# Side-chain requirements of a minibinder against CXXC motif containing zinc binding protein

A surface that mixes charged side chains, aromatic rings and exposed backbone poses a chemical problem: a binder must cover the nonpolar parts while compensating polar groups for the water they lose. The target, CXXC motif containing zinc binding protein from Amniota, presented such a site to a 66-residue minibinder. Nothing was tested experimentally, and all structures and changes in binding were computed.

Target sequence: MGKIALQLKATLENVTNLRPVGEDFRWYLKMKCGNCGEISEKWQYIRLMDSVALKGGRGSASMVQKCKLCARENSIDILSSTIKAYNAEDNEKFKTIVEFECRGLEPVDFQPQDWTDYDEKAQESVGIFEVTHQFVKC

Starting binder: MRRFLFRVGDQERVVEAEDEMPSIIYAEVDGRLRAAVLPNRTDGRFTSLPSFTADADAEISLEEID

A model of the two together, with the target as the first chain:
């Protein structure tokens, strides 16, 4: 059991204060079983709105999953108080944008993507580029 | 190709995604709040997806359509 931070690094063009919308925001992750090392083949997602009771009155988690290989029951929880926006002052630096409480499910990949748009009112391009991430034990 | 109806208040647009339902983020542009559909896939290509100016209380949704 332990906390893992997801850190984001991006180049911002005319945009700031990037943050997820709503408790139904999908955090797309690939997960590793901490017991046997099996890594999910497909992207999975977790959301703040999802809550699964843990056995023995130990609270809840965003997802509980039994490992297909070793049958270990694992869980991961989004720590909502740790969700932070990525701002212009963070530009081109890693910043923690969310932390997870991990009980056997370890996130190993995150699906960030570049995007761009044109803001007609400001008459300028806006965008998020060169998006990268890392996971850090904390 | 999957199709979704993206709504921000009275504004709407059909968006397409290849695999998973896209996520929605807030961003700030020139002091205005915008809601943007963020692609949930990386293949090394830029995706231009819509964003809309969002009032503080605007209802935001993304619902799959057939």
């Amino acid at each position: 059991m332990g906390k893992i931070a997801l850190q984001l690094k991006a180049t911002l063009e005319n945009v700031t204060n990037l943050r997820p919308v709503g408790e139904d925001f999908r955090w797309y992750l690939k997960m590793k079983c901490g017991n046997c090392g099996e890594i999910s083949e497909k992207w999975q997602y977790i959301r703040l709105m999802d809550s699964v009771a843990l056995k023995g009155g130990r609270g809840s988690a965003s997802m509980v999953q039994k490992c297909k290989l070793c049958a270990r029951e694992n869980s991961i929880d989004i720590l909502s108080s740790t969700i932070k926006a990525y701002n212009a002052e963070d530009n081109e630096k890693f910043k923690t944008i969310v932390e997870f409480e991990c009980r056997g499910l370890e996130p190993v990949d995150f699906q960030p993507q570049d995007w761009t748009d044109y803001d007609e009112k400001a008459q300028e391009s806006v965008g998020i580029f060169e998006v990268t991430h890392q996971f850090v034990k904390c | 190709m999957r199709r979704f109806l993206f709504r921000v208040g009275d504004q709407e647009r059909v968006v397409e995604a290849e695999d998973e339902m896209p996520s929605i983020i807030y961003a700030e542009v020139d002091g205005r709040l915008r809601a943007a559909v963020l692609p949930n896939r990386t293949d090394g290509r830029f995706t231009s997806l819509p964003s809309f100016t969002a009032d503080a209380d605007a209802e935001i949704s993304l619902e799959e359509i057939d």

Each candidate was compared with its parent, the best design up to that point. Edited positions always refer to the binder.

(1) Editing M to E at position 21, S to T at 23 and R to V at 34 left the ranking essentially unchanged. A salt bridge to target R26 and packing against target W115 appeared, perhaps offset by the loss of a bridge to target D119 and of several hydrogen bonds.

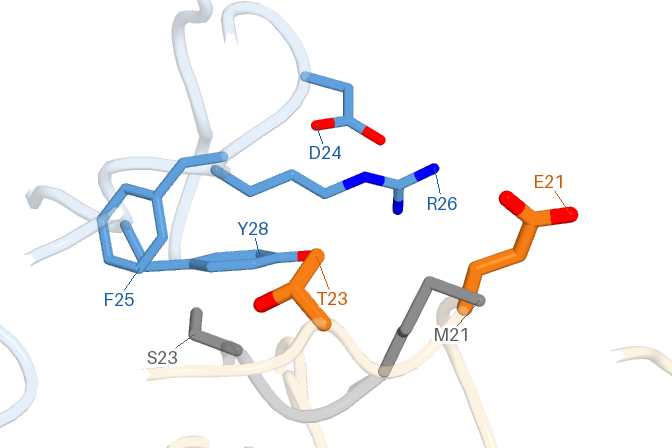
Edits S to T at 23 and M to E at 21 beside target F25 and R26, with old side chains gray, new ones orange and target residues blue. In every panel, a dashed line is a polar contact in that particular model; the text goes by what most predictions agree on, which may be fewer bonds.

(2) M to L at position 21, R to H at 41 and F to A at 46 gave a poorer predicted binder. It could not be placed reliably, although alanine necessarily removed the ring that had rested on target D114 and F129.

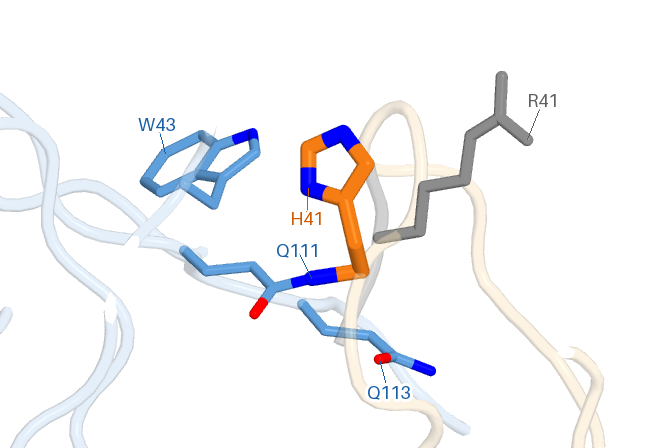
R to H at 41, near target W43 and Q111.

(3) With E to Y at position 20, I to L at 25 and F to Y at 46, the candidate ranked lower. The parent's I25 had lain against target R19 and F25, but the new binding geometry was too uncertain to explain the decline.

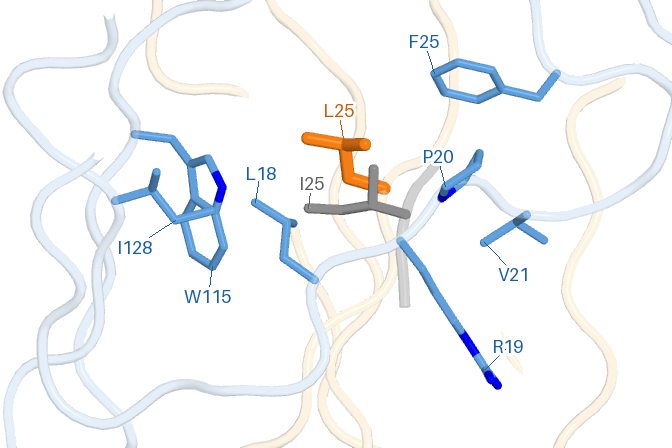
I to L at 25, near target R19 and F25.

(4) Y to Q at position 26, R to V at 34 and L to Y at 38 were expected to enhance affinity greatly, and this candidate became the parent. Binder Q26 preserved backbone pairing with target R19, V34 traded the bridge to target D119 for packing on W115, and Y38 hydrogen-bonded to the backbone of target Q113. Nonpolar cover combined with a new hydrogen bond may explain the gain, though no edit was isolated.

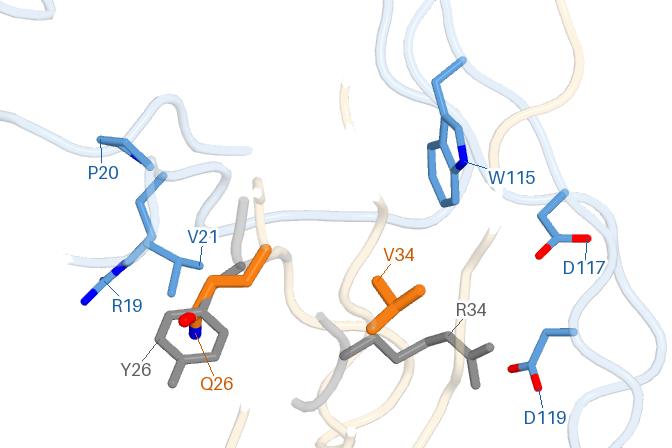
Y to Q at 26 and R to V at 34, near target R19, W115 and D119.

(5) The candidate carrying I to V at position 25, V to M at 29 and Y to S at 38 ranked far lower. Binder V25 still met target L18 and F25, and M29 still met target D119 and V126. Serine, however, scarcely reached target Q113 and lost the hydrogen bond, suggesting that position 38 needed length.

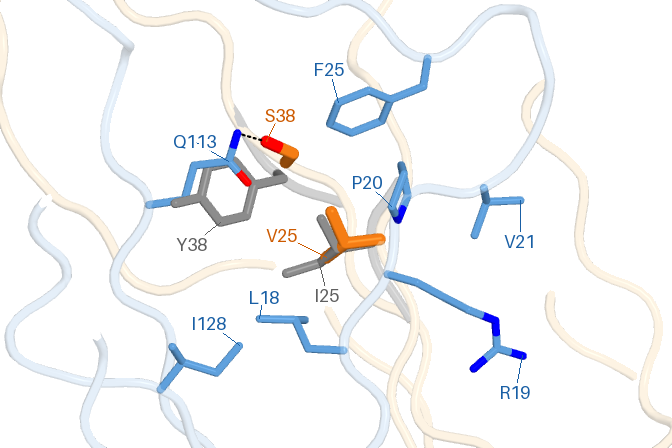
I to V at 25 and Y to S at 38, near target F25 and Q113.

(6) Tighter binding was predicted for M to E at position 21, I to V at 24 and Y to M at 38, and all were carried forward. Binder E21 formed a salt bridge with target R26, while the surrounding backbone gained hydrogen bonds to target R26 and Y28. These plausibly outweighed the lost tyrosine hydrogen bond, as packing on target V21 and Q113 persisted.

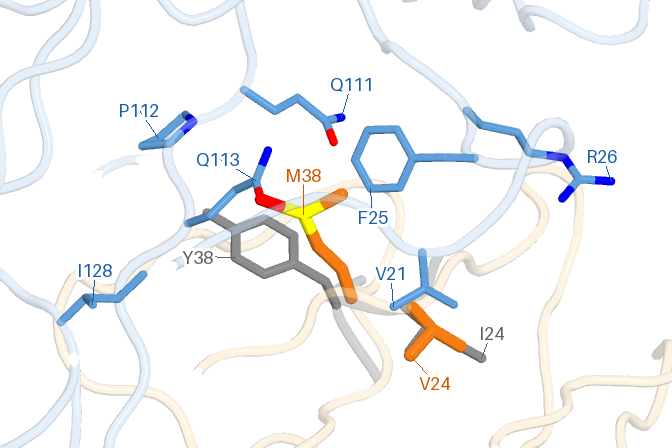
Y to M at 38 and I to V at 24, near target Q113 and V21.

(7) R to G at position 32, R to Y at 41 and L to Y at 49 made little difference to predicted affinity. Glycine gave up the salt bridge to target D119. Compensation may have come from binder Y49 hydrogen-bonding to target Q113 and binder D55 pairing with target K121.

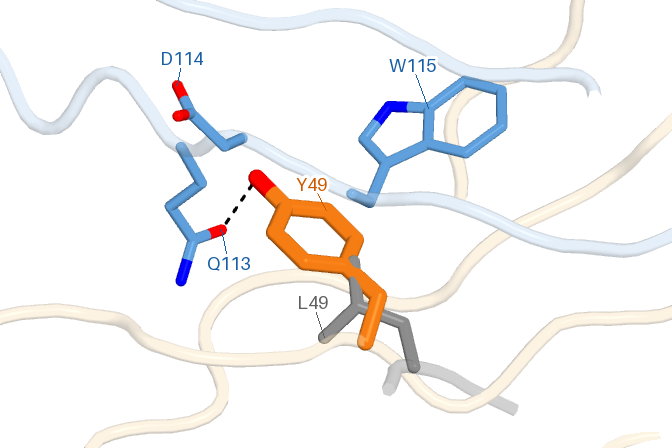
L to Y at 49, near target Q113 and W115.

(8) I to Y at position 25, Q to Y at 26 and R to W at 41 produced a far poorer predicted binder. No dependable complex emerged. Since the starting design had accommodated Y26, crowding at position 25, against target L18 and F25, was one possible cause.

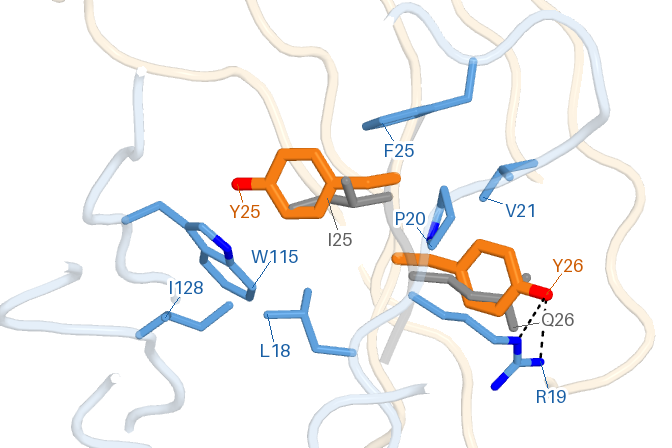
I to Y at 25 and Q to Y at 26, near target L18, R19 and F25.

(9) After V to A at position 29 and R to K at 41, the candidate ranked about level with the parent. Alanine kept contact with target V126 but not D119, and lysine reached target Q113, so a smaller residue at 29 appeared tolerable.

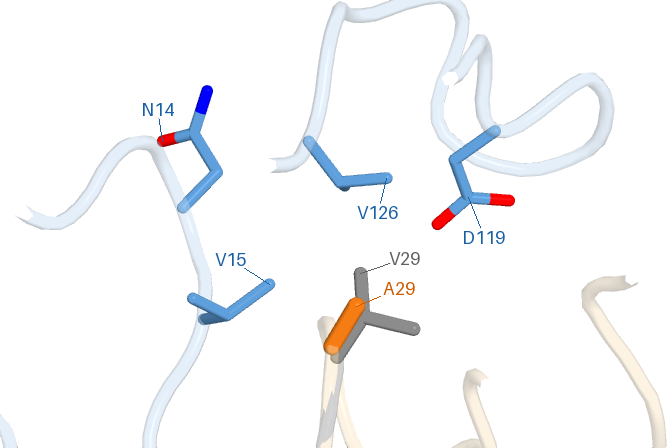
V to A at 29, near target D119 and V126.

(10) E to D at position 20, I to R at 25 and A to R at 27 were expected to reduce affinity sharply. The pose was unresolved, but positions 25 and 27 had faced a nonpolar patch of target V15, L18 and F25, probably a poor setting for long, charged side chains.

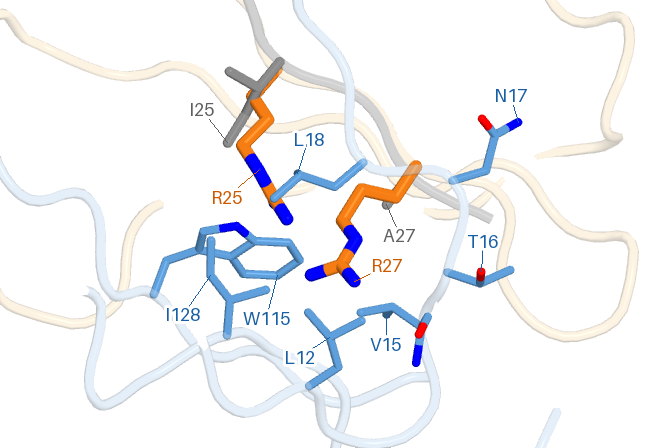
I to R at 25 and A to R at 27, overlaid on the parent's pose near target V15 and L18.

(11) Predicted binding held steady with V to I at position 24, Q to A at 26 and V to E at 29. Backbone pairing with target R19 and V21 survived. Binder E29 approached the like charges of target D119 and E124 without an evident net penalty.

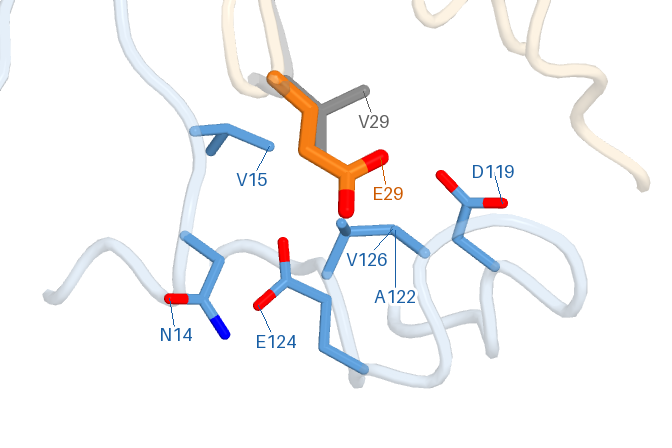
V to E at 29, near target D119, E124 and V126.

(12) E to D at position 28, R to Q at 32 and V to T at 34 lowered the ranking. Binder D28 gained a hydrogen bond to target N17 and a salt bridge to target R19. Losing the bridge to target D119 and bringing a hydroxyl near target W115 may have cost more.

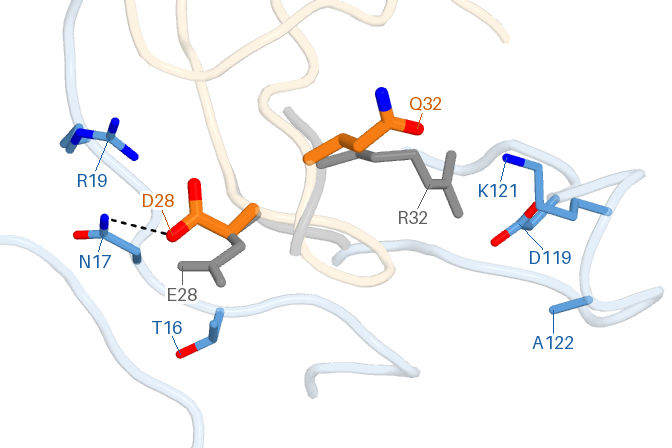
E to D at 28 and R to Q at 32, near target N17, R19 and D119.

(13) A candidate with Q to A at position 26, E to F at 28 and N to E at 40 was predicted to bind more weakly. Strand pairing persisted, but packing at 28 moved from target T16 to N17. The other edited residues lost packing on target R19, V21 and Y28, which may also have contributed.

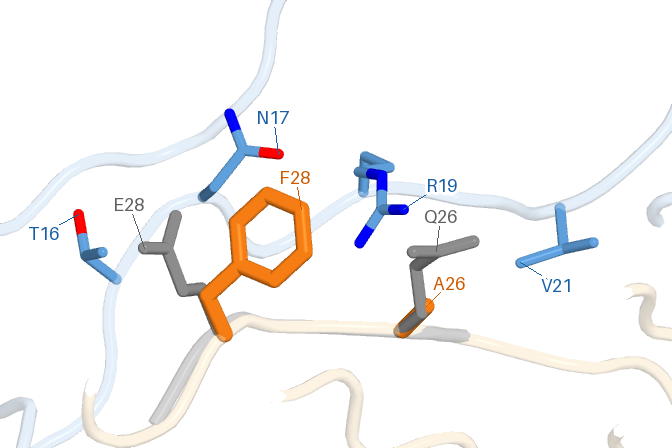
E to F at 28 and Q to A at 26, near target T16, N17 and R19.

(14) V to I at position 24, M to L at 38 and N to D at 40 were expected to reduce affinity. Binder I24 preserved its contacts and L38 added target F25. Aspartate was the likelier liability, having lost asparagine's packing on target Y28 and backbone hydrogen bond to target Q111.

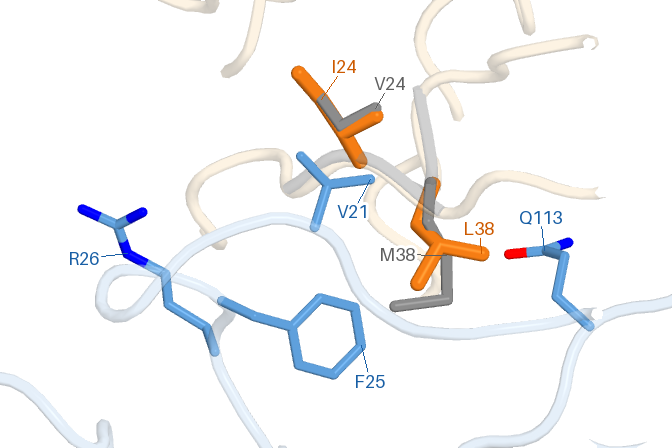
V to I at 24 and M to L at 38, near target V21, F25 and Q113.

(15) Weaker binding was predicted for E to R at position 21, R to H at 32 and M to I at 38. Binder R21 paired with target D24, which apparently did not make up for the lost salt bridges to target R26 and D119.

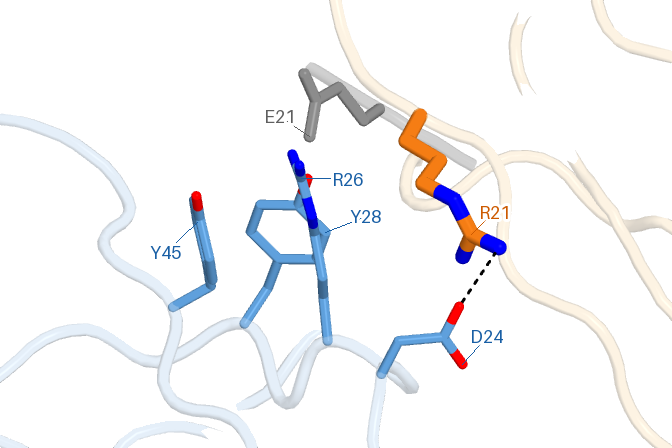
E to R at 21, near target D24 and R26.

(16) Combining V to I at position 24, Q to E at 26 and E to Q at 28 gave a lower-ranked candidate. Binder E26 formed no salt bridge with nearby target R19, and Q28 shifted its packing from target T16 to N17. Hydrogen bonds from the binder's backbone to target R26 and Y28 also disappeared, suggesting a wider disturbance.

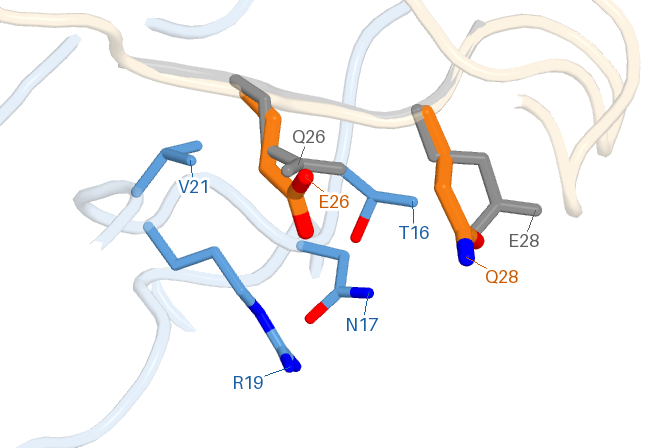
Q to E at 26 and E to Q at 28, near target T16, N17 and R19.

(17) Q to A at position 26 and M to Y at 38 yielded a better predicted binder, which became the parent. Tyrosine lay against target F25, Q111 and Q113 and hydrogen-bonded to the backbone of Q111, while binder E21 gained a hydrogen bond to target Y45. Alanine retained pairing with target R19. The contacts pointed to tyrosine, although its effect was not isolated.

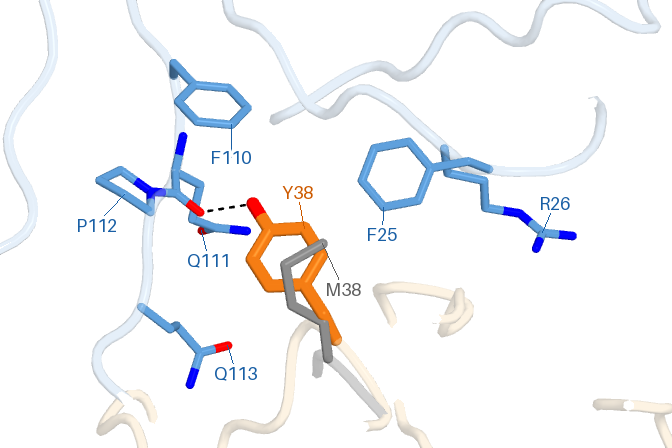
M to Y at 38, near target F25, Q111 and Q113.

(18) With E to R at position 21, S to N at 23 and E to K at 28, the candidate ranked lower. Binder R21 again paired with target D24, abandoning target R26 and Y45, and K28 packed on target N17 instead of T16. Both shifts echoed earlier declines, and a new bridge from binder E20 to target R26 apparently could not compensate.

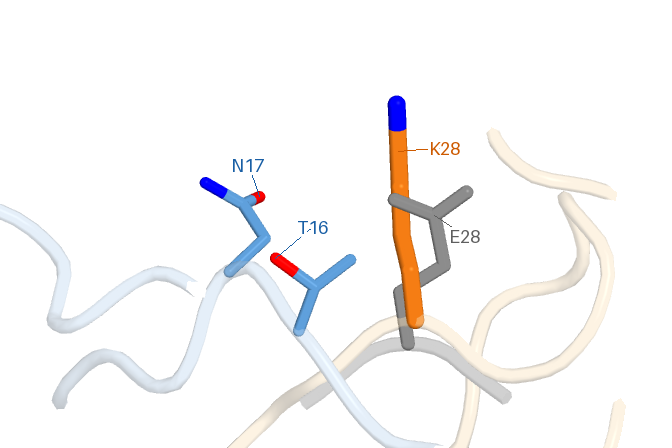
E to K at 28, near target T16 and N17.

Candidate 17 was the best design and ranked far above the start. Its net edits were M to E at position 21, I to V at 24, Y to A at 26, R to V at 34 and L to Y at 38.

Final binder: MRRFLFRVGDQERVVEAEDEEPSVIAAEVDGRLVAAVYPNRTDGRFTSLPSFTADADAEISLEEID

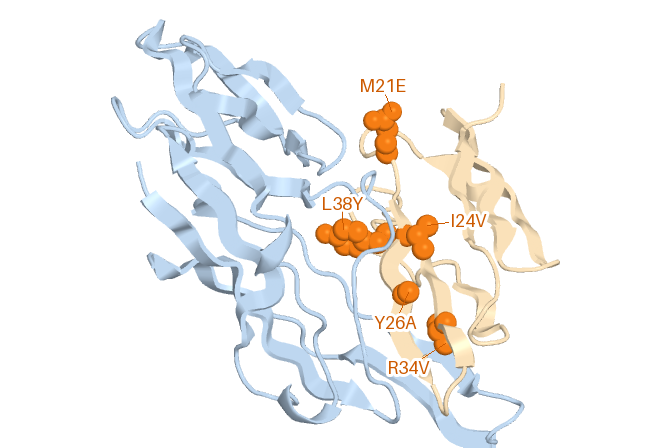
The final complex, with the target pale blue, the binder pale orange and side chains differing from the start as orange spheres.

The predictions favored a binder strand pairing through its backbone at positions 24, 26 and 28 with target V21, R19 and T16, with isoleucine at 25 against target L18 and F25. Around this strand they favored glutamate at 21 for target R26, valine at 34 for target W115, and tyrosine at 38 for both packing and hydrogen bonding near target Q111 and Q113. Arginine at 32 supplied a bridge to target D119, though one candidate lost it without net cost, and position 29 was permissive.

The predictions disfavored replacing binder I25, E28 or N40, placing arginine at 21, or shortening 38 to serine. Every candidate with such an edit ranked lower, but because edits always came in groups, each preference remains an inference.